A long, largely hydrophobic helical surface with charged residues along its edges poses two problems for a binder: covering the nonpolar side chains closely, and offering suitable partners to the polar ones. Here that surface belonged to the flagellar protein FliT from Hydrogenovibrio, and the binder was a 69-residue, two-helix minibinder. All structures and binding outcomes were predictions, with no experimental measurements behind them.

Target sequence: MDNQVVQCLHHSKLMLMHAENQEWEEFIELHPVWEDEIGKCFVGITPQEDAEALASILVELIADVDKIQGLIKSRMSEIENNFSRVIQQQKAMNSYLK

Starting binder: MSESEEKRLDIFFIEVAGRMDDALERFFDDAEEQFGPDNPELKEVIEYYKGRLDGNKEQSERVLKLLEA

The predicted pose of the binder on its target:
């Protein structure tokens, strides 16, 4: 139980490593475990946990999640740019042909 | 990897990013309920994370529409 937030931090570090190495199947397998662990931290079993220690762990957890999301955001920006370019090319072609 | 498999993977990772944000949002709401919204150790961490949520979700929604079209 006192391991719940630490275990979630451990899995977020593994997920980040998998994303950085493009090991997507391993990443996909870990995410539901991570999500389940986060959902259980406060289900009535850690009401007296030290807030300072918790905040320290959460800072690390957020940093790992931010890095994962940065990789995904870079991919999202690439997708948006590619579709924007294709859509503009398609509009130009349609105008020309009409 | 095929173009179809790449597209499914991109959609899945965007959804995963959203689920991670949702899970942490609920977690921080629970932490505020348990420790109080003005807890000095947690307040800045929670405010930092919540300040990033709206921008992330807007981009994810735009990209998902493009991929599903």
């Amino acid at each position: 139980m006192d391991n719940q937030v630490v275990q979630c931090l451990h899995h977020s570090k593994l997920m980040l490593m998998h994303a950085e190495n493009q090991e997507w199947e391993e990443f996909i397998e870990l995410h539901p475990v991570w999500e389940d662990e986060i959902g259980k931290c406060f289900v009535g079993i850690t009401p007296q946990e030290d807030a300072e220690a918790l905040a320290s762990i959460l800072v690390e957890l957020i940093a790992d999640v931010d890095k994962i999301q940065g990789l995904i955001k870079s991919r999202m920006s690439e997708i948006e740019n590619n579709f924007s370019r294709v859509i503009q090319q398609q509009k130009a072609m349609n105008s020309y042909l009409k | 990897m095929s173009e179809s498999e790449e597209k499914r993977l991109d959609i899945f990772f965007i959804e995963v990013a959203g689920r991670m944000d949702d899970a942490l949002e609920r977690f921080f709401d629970d932490a505020e309920e348990q420790f109080g919204p003005d807890n000095p150790e947690l307040k800045e961490v929670i405010e930092y994370y919540k300040g990033r949520l709206d921008g992330n979700k807007e981009q994810s929604e735009r990209v998902l529409k493009l991929l599903e079209a």

Each step applied replacements to the working design, the best binder up to that point. Replaced residues always belong to the binder, and the residues they touch to FliT.

The first step combined Gln34→Ile in helix 1 with Asn56→Arg and Gln59→Arg in helix 2. Gln34 had rested on Phe42, Asn56 had hydrogen-bonded to Lys73, and Gln59 had touched Met76 and hydrogen-bonded to Ser77. The prediction flagged little change in affinity, so the working design stood. Ile34 added Pro47, and the arginines formed salt bridges with Asp66 and Glu80. Arg59 also sat near the target's like-charged Lys73, which may have offset those gains.

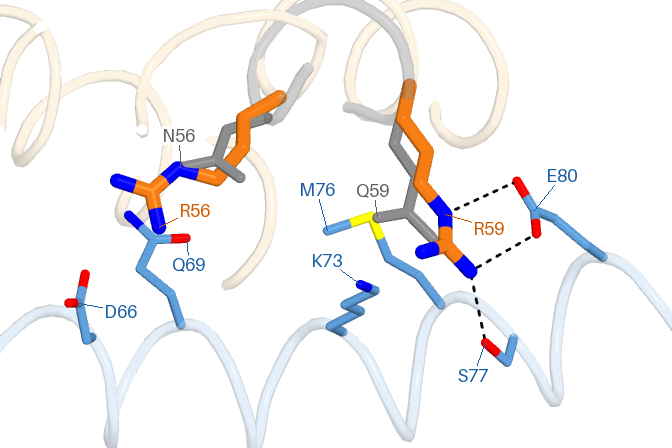
Gln59→Arg and Asn56→Arg, with old side chains gray, new ones orange, and target residues including Asp66, Lys73 and Glu80 blue. These views use one predicted model apiece and draw its polar contacts as dashes; the discussion ignores those that don't recur across predictions.

Next came Ala17→Ile in helix 1, with Tyr48→Trp and Arg52→Tyr in helix 2. Ala17 had contacted Gln69 and Ile72, Tyr48 had met Ile62 and Asp66, and Arg52 had paired with Asp66. The variant was modelled as neither stronger nor weaker, and was set aside. Ile17 reached Met76 and Tyr52 hydrogen-bonded to Asp66, Gln69 and Lys73, perhaps only repaying the polar contacts surrendered.

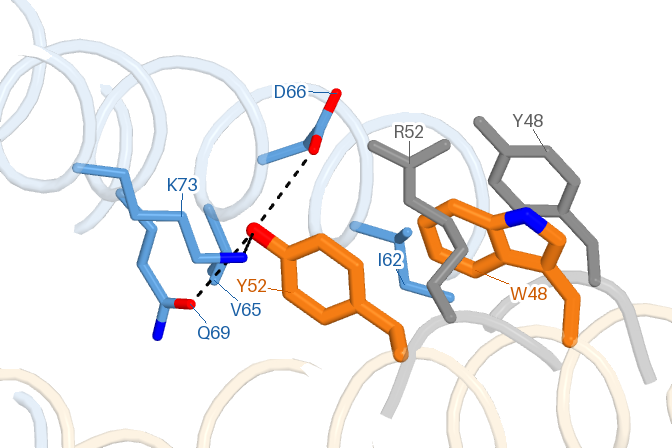
Arg52→Tyr and Tyr48→Trp beside target Ile62, Asp66, Gln69 and Lys73.

Ala31→Val enlarged a helix 1 residue lying against Phe42. The predicted grip stayed about as it was, and alanine remained. Valine found no additional partner for its extra bulk.

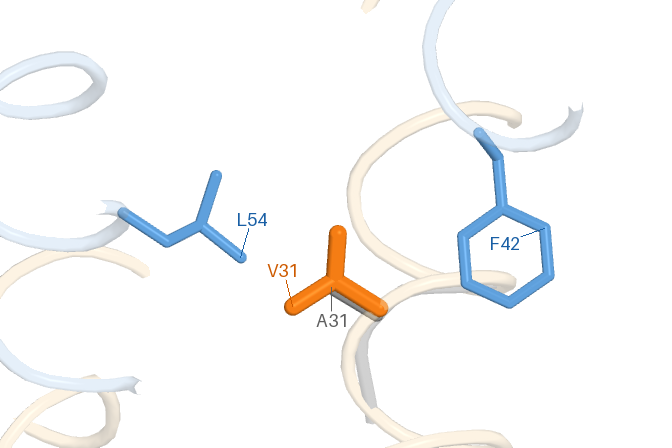
Ala31→Val with target Phe42 and Leu54.

The fourth step made Asp10→Met in helix 1, plus Tyr49→Ile and Asn56→Trp in helix 2. Asp10 had formed a salt bridge with Arg75, while Tyr49 had touched Ile62 and Asn56 had bonded to Lys73. By the computation, the set probably made no difference, and it was dropped. Met10 lay on Met76 and Ile79, and Trp56 on Gln69, Ile72 and Lys73, suggesting an even trade of polar bonds for packing.

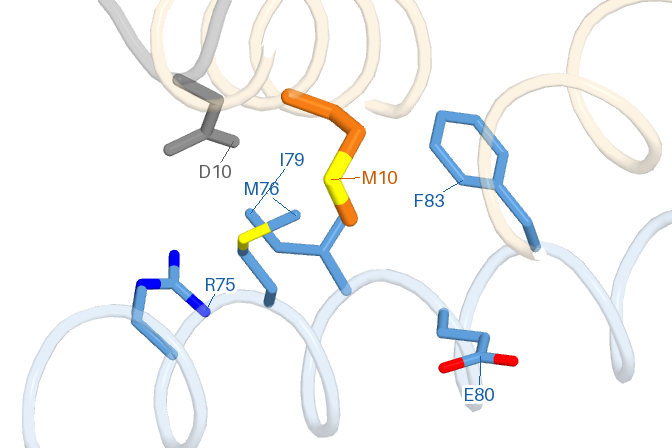
Asp10→Met near target Arg75, Met76 and Ile79.

Met20→Leu and Leu24→Phe in helix 1 accompanied Val63→Glu in helix 2. Met20 had nestled among Met15, Trp34, Val65 and Ile68, Leu24 against Trp34 and Val65, and Val63 against Met76, Ile79 and Glu80. The prediction flagged a loss of affinity, and the variant was discarded. It could not be placed reliably on FliT, so disturbed central packing and repulsion from the target's Glu80 were only conjectures.

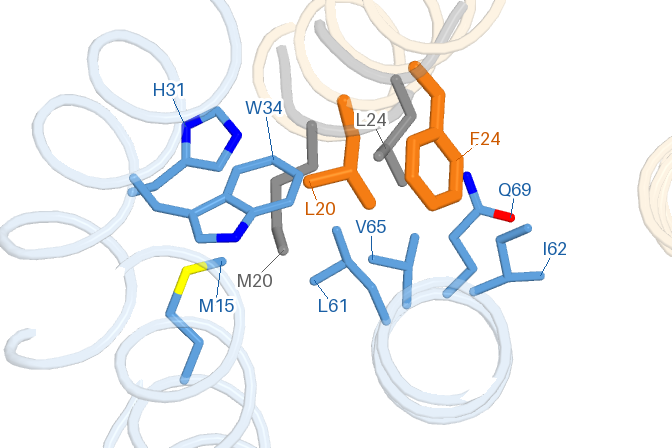
Met20→Leu and Leu24→Phe with target Met15, Trp34 and Val65.

Phe27→Arg changed a helix 1 residue that had touched Ile38, Cys41, Phe42 and Leu58. This variant was predicted to be a much stronger binder and became the working design. Arg27 still lay along Ile38 and Phe42, and also hydrogen-bonded to the backbone of Gly39. Arginine has a nonpolar stem and a polar tip, which may have suited this spot better than a rigid ring.

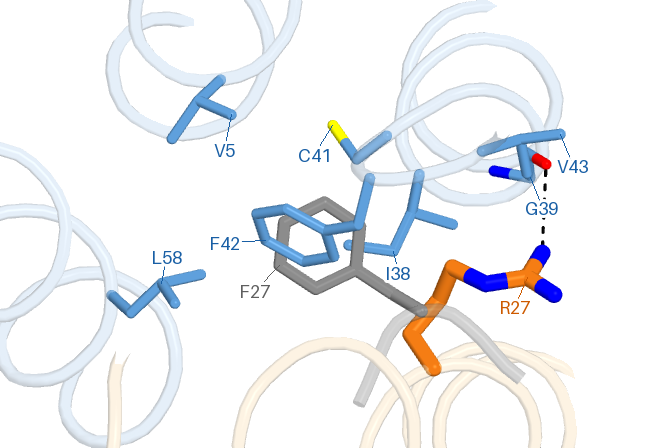
Phe27→Arg among target Ile38, Gly39, Cys41 and Phe42.

The seventh step joined Gln34→Met to the helix 2 replacements Glu41→Trp and Leu67→Ile. Gln34 had touched Phe42, Glu41 had touched Val59, and Leu67 had spanned Ile79 and Phe83. The modelled grip loosened greatly, and none was kept. Trp41 met Ala55 instead, Ile67 lost Phe83, and the binder's Phe35 left Phe42. Arg27 also lost its backbone bond, so the damage may have been spread across several sites.

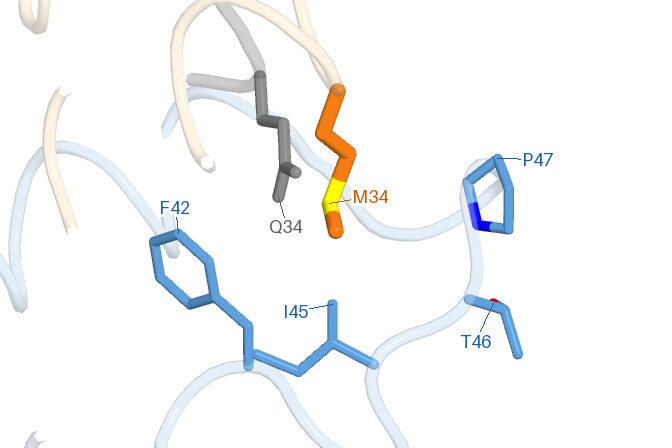
Gln34→Met beside target Phe42, Ile45 and Pro47.

Glu6→Trp, early in helix 1, replaced a salt-bridge partner of Arg75. It was expected to impair binding severely and was rejected. Trp6 settled on Ile79 and Phe83, while far along the helix Arg27 lost its bond to Gly39 and Phe35 again left Phe42. Accommodating the large ring may have unsettled the whole helix.

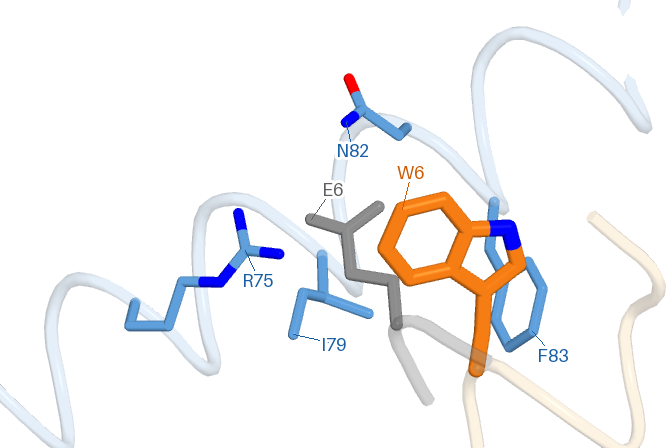
Glu6→Trp near target Arg75, Ile79 and Phe83, with the old binder laid onto the new pose.

Arg19→Gln in helix 1 came with Met20→Lys and Tyr49→Met. Arg19 had paired with Glu35, Met20 had occupied the pocket by Trp34, and Tyr49 had covered Ile62, Val65 and Asp66. A large predicted loss of affinity ruled the set out. No dependable pose emerged, although burying lysine's charge among nonpolar residues was a plausible cost.

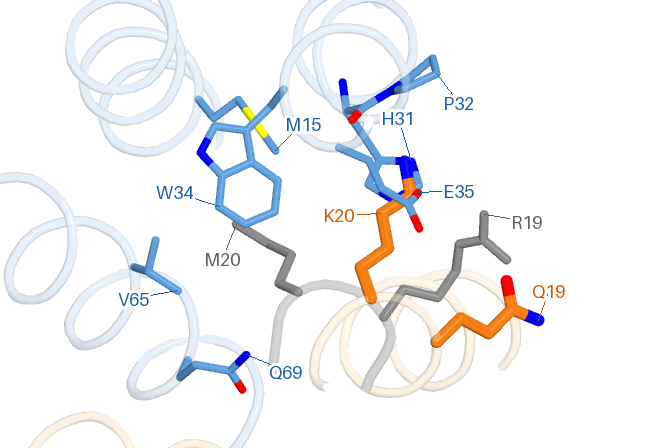
Met20→Lys and Arg19→Gln near target Trp34, Glu35 and Val65, with the variant laid onto the earlier design's pose.

The tenth step made Asp10→Glu, Asp30→Glu and Tyr48→Leu. Asp10 had paired with Arg75, Asp30 in helix 1 had touched Phe42, and Tyr48 had only grazed Asp66. The variant was computed to be far weaker and was abandoned. The binder shifted, positions 30 and 48 held no steady contact, and both salt bridges to the target's Arg75 disappeared. Even replacements that conserve charge may have upset the geometry.

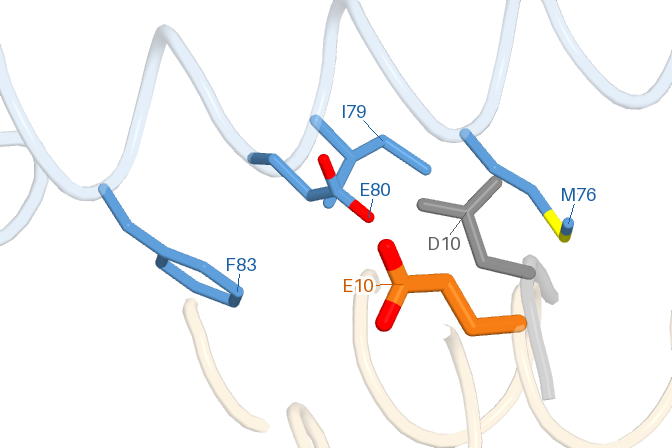
Asp10→Glu near target Met76 and Ile79, with the old binder laid onto the new pose.

Glu6→Lys, Gln34→Leu and Asn56→Arg altered residues that had contacted Arg75, Phe42 and Lys73, respectively. The predicted grip tightened, and all three entered the working design. Leu34 spanned Phe42 and Pro47, Arg56 lay against Gln69, and Lys6 had no lasting partner. The credit could not be divided, but the Glu6 salt bridge seemed dispensable, which pointed to bulk as tryptophan's earlier problem.

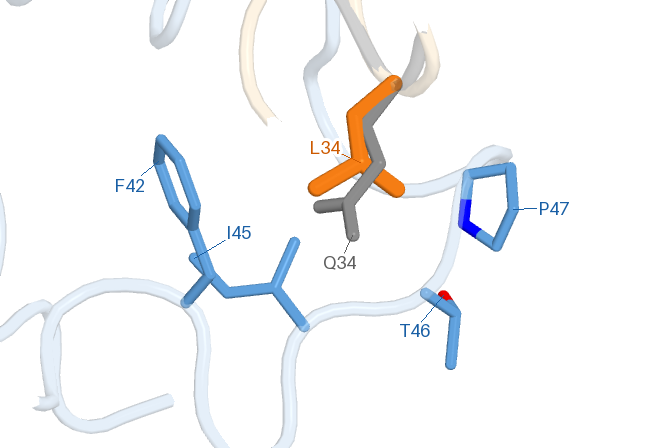
Gln34→Leu beside target Phe42, Ile45 and Pro47.

Arg27→Phe restored the starting residue where arginine had touched Ile38 and Phe42 and bonded to Gly39. It was predicted to impair binding greatly, so arginine stayed. The ring reached Cys41, Leu58 and Leu61, but could not donate the hydrogen bond. Broader hydrophobic contact apparently did not make up for arginine's fit.

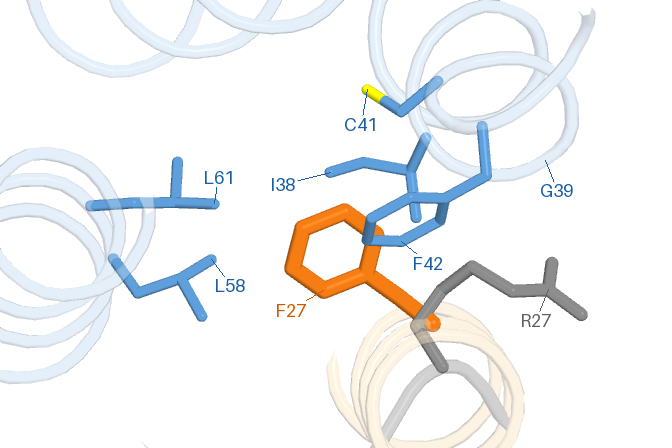
Arg27→Phe among target Ile38, Gly39, Phe42 and Leu58.

Leu42→Asn changed a helix 2 residue seated on Ala55, Leu58 and Val59. The prediction flagged reduced affinity, and leucine was retained. Asparagine made no stable contact, probably because its polar amide matched this aliphatic patch poorly.

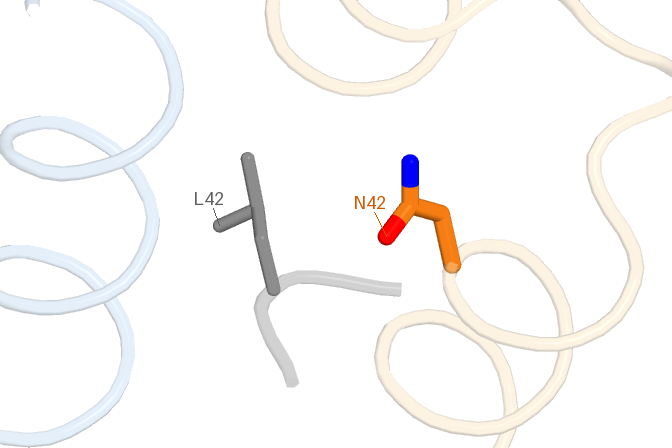
Leu42→Asn, with the old binder laid onto the new pose.

The fourteenth step combined Met20→Phe, Asp30→Glu and, in helix 2, Val45→Ala. Met20 had touched Met15, His31, Trp34 and Val65, Asp30 had touched Phe42, and Val45 had spanned Val59 and Ile62. The variant was modelled as the stronger binder and became the working design. Phe20 kept methionine's partners and added the target's Phe27, Ile68, Gln69 and Ile72, plus a backbone hydrogen bond to His31. Glu30 stayed on Phe42 and Ala45 on Ile62. Fuller occupation of the pocket was a likely explanation, though Phe20 was never tested alone.

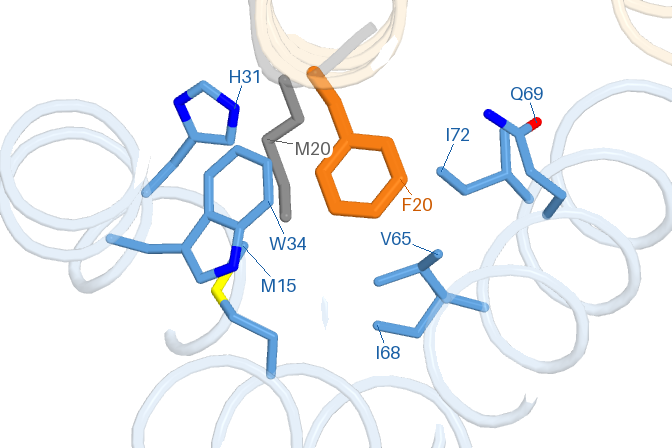
Met20→Phe among target Met15, His31, Trp34, Val65 and Ile72.

Phe20→Thr and Phe35→Tyr in helix 1 came with Asn39→Ile in the loop. Phe20 had filled the central pocket, Phe35 had touched Phe42, Leu54 and Leu58, and Asn39 had touched Ala55. The set was expected to weaken binding sharply and was discarded. Thr20 reached only His31 and Trp34, Tyr35 exchanged Phe42 and Leu58 for Ile45, and Ile39 added Ala51. Lost packing at either aromatic position could have been responsible.

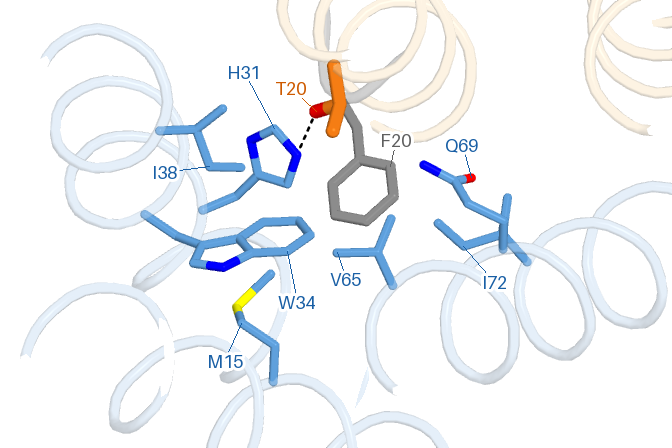
Phe20→Thr with target His31, Trp34 and Val65.

Tyr49→Phe removed the hydroxyl from a residue that had covered Val65, Asp66 and Gln69 and hydrogen-bonded to Gln69. The prediction flagged essentially unchanged affinity, and tyrosine stayed. Phenylalanine kept the same packing, suggesting that the hydrogen bond contributed little.

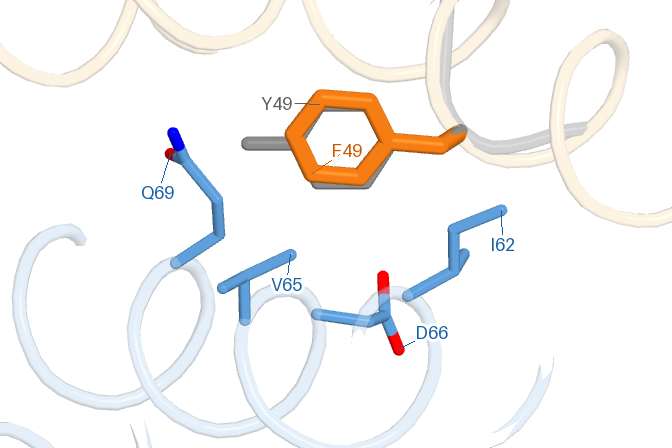
Tyr49→Phe beside target Val65, Asp66 and Gln69.

Gln59→Glu placed a charge where glutamine had touched Met76 and hydrogen-bonded to Ser77 and the Lys73 backbone. The variant was computed to be weaker and was not adopted. Glu59 gained a salt bridge with Lys73 but lost both hydrogen bonds. Unlike an amide, a carboxylate cannot donate to a backbone carbonyl, which may explain the cost.

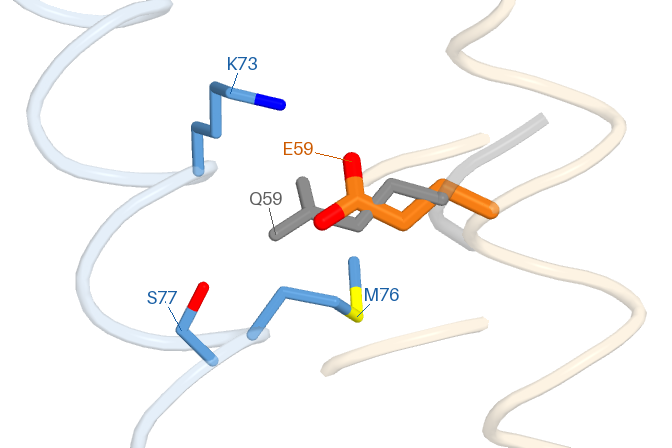
Gln59→Glu with target Lys73, Met76 and Ser77.

The best design overall came from the fourteenth step and carried Glu6→Lys, Met20→Phe, Phe27→Arg, Asp30→Glu, Gln34→Leu, Val45→Ala and Asn56→Arg. It had a confidently modelled interface and was predicted to bind far better than the start.

Final binder: MSESEKKRLDIFFIEVAGRFDDALERRFDEAEELFGPDNPELKEAIEYYKGRLDGRKEQSERVLKLLEA

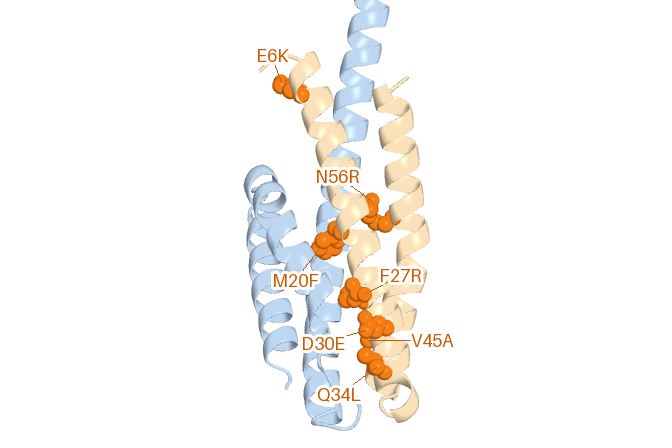
The final complex, with FliT pale blue, the binder pale orange, and side chains that differ from the start as orange spheres.

The predictions favored a well-filled hydrophobic center with selected polar contacts around it. On the binder, that meant phenylalanine at 20 in the pocket by the target's Trp34, Phe35 and Leu34 against the target's Phe42, and Leu42 on the patch around the target's Leu58. Of these, only Leu42 was tested singly. The clearest preference was for arginine over phenylalanine at binder position 27, although its hydrogen bond to Gly39 was absent from the final model and may not have been the whole reason. Position 59 favored a neutral amide over an acid. The predictions argued against tryptophan at 6, a polar residue at 42 and, less certainly, small or charged residues at 20. Added bulk or a new salt bridge did not reliably improve predicted binding, particularly when it displaced an existing contact.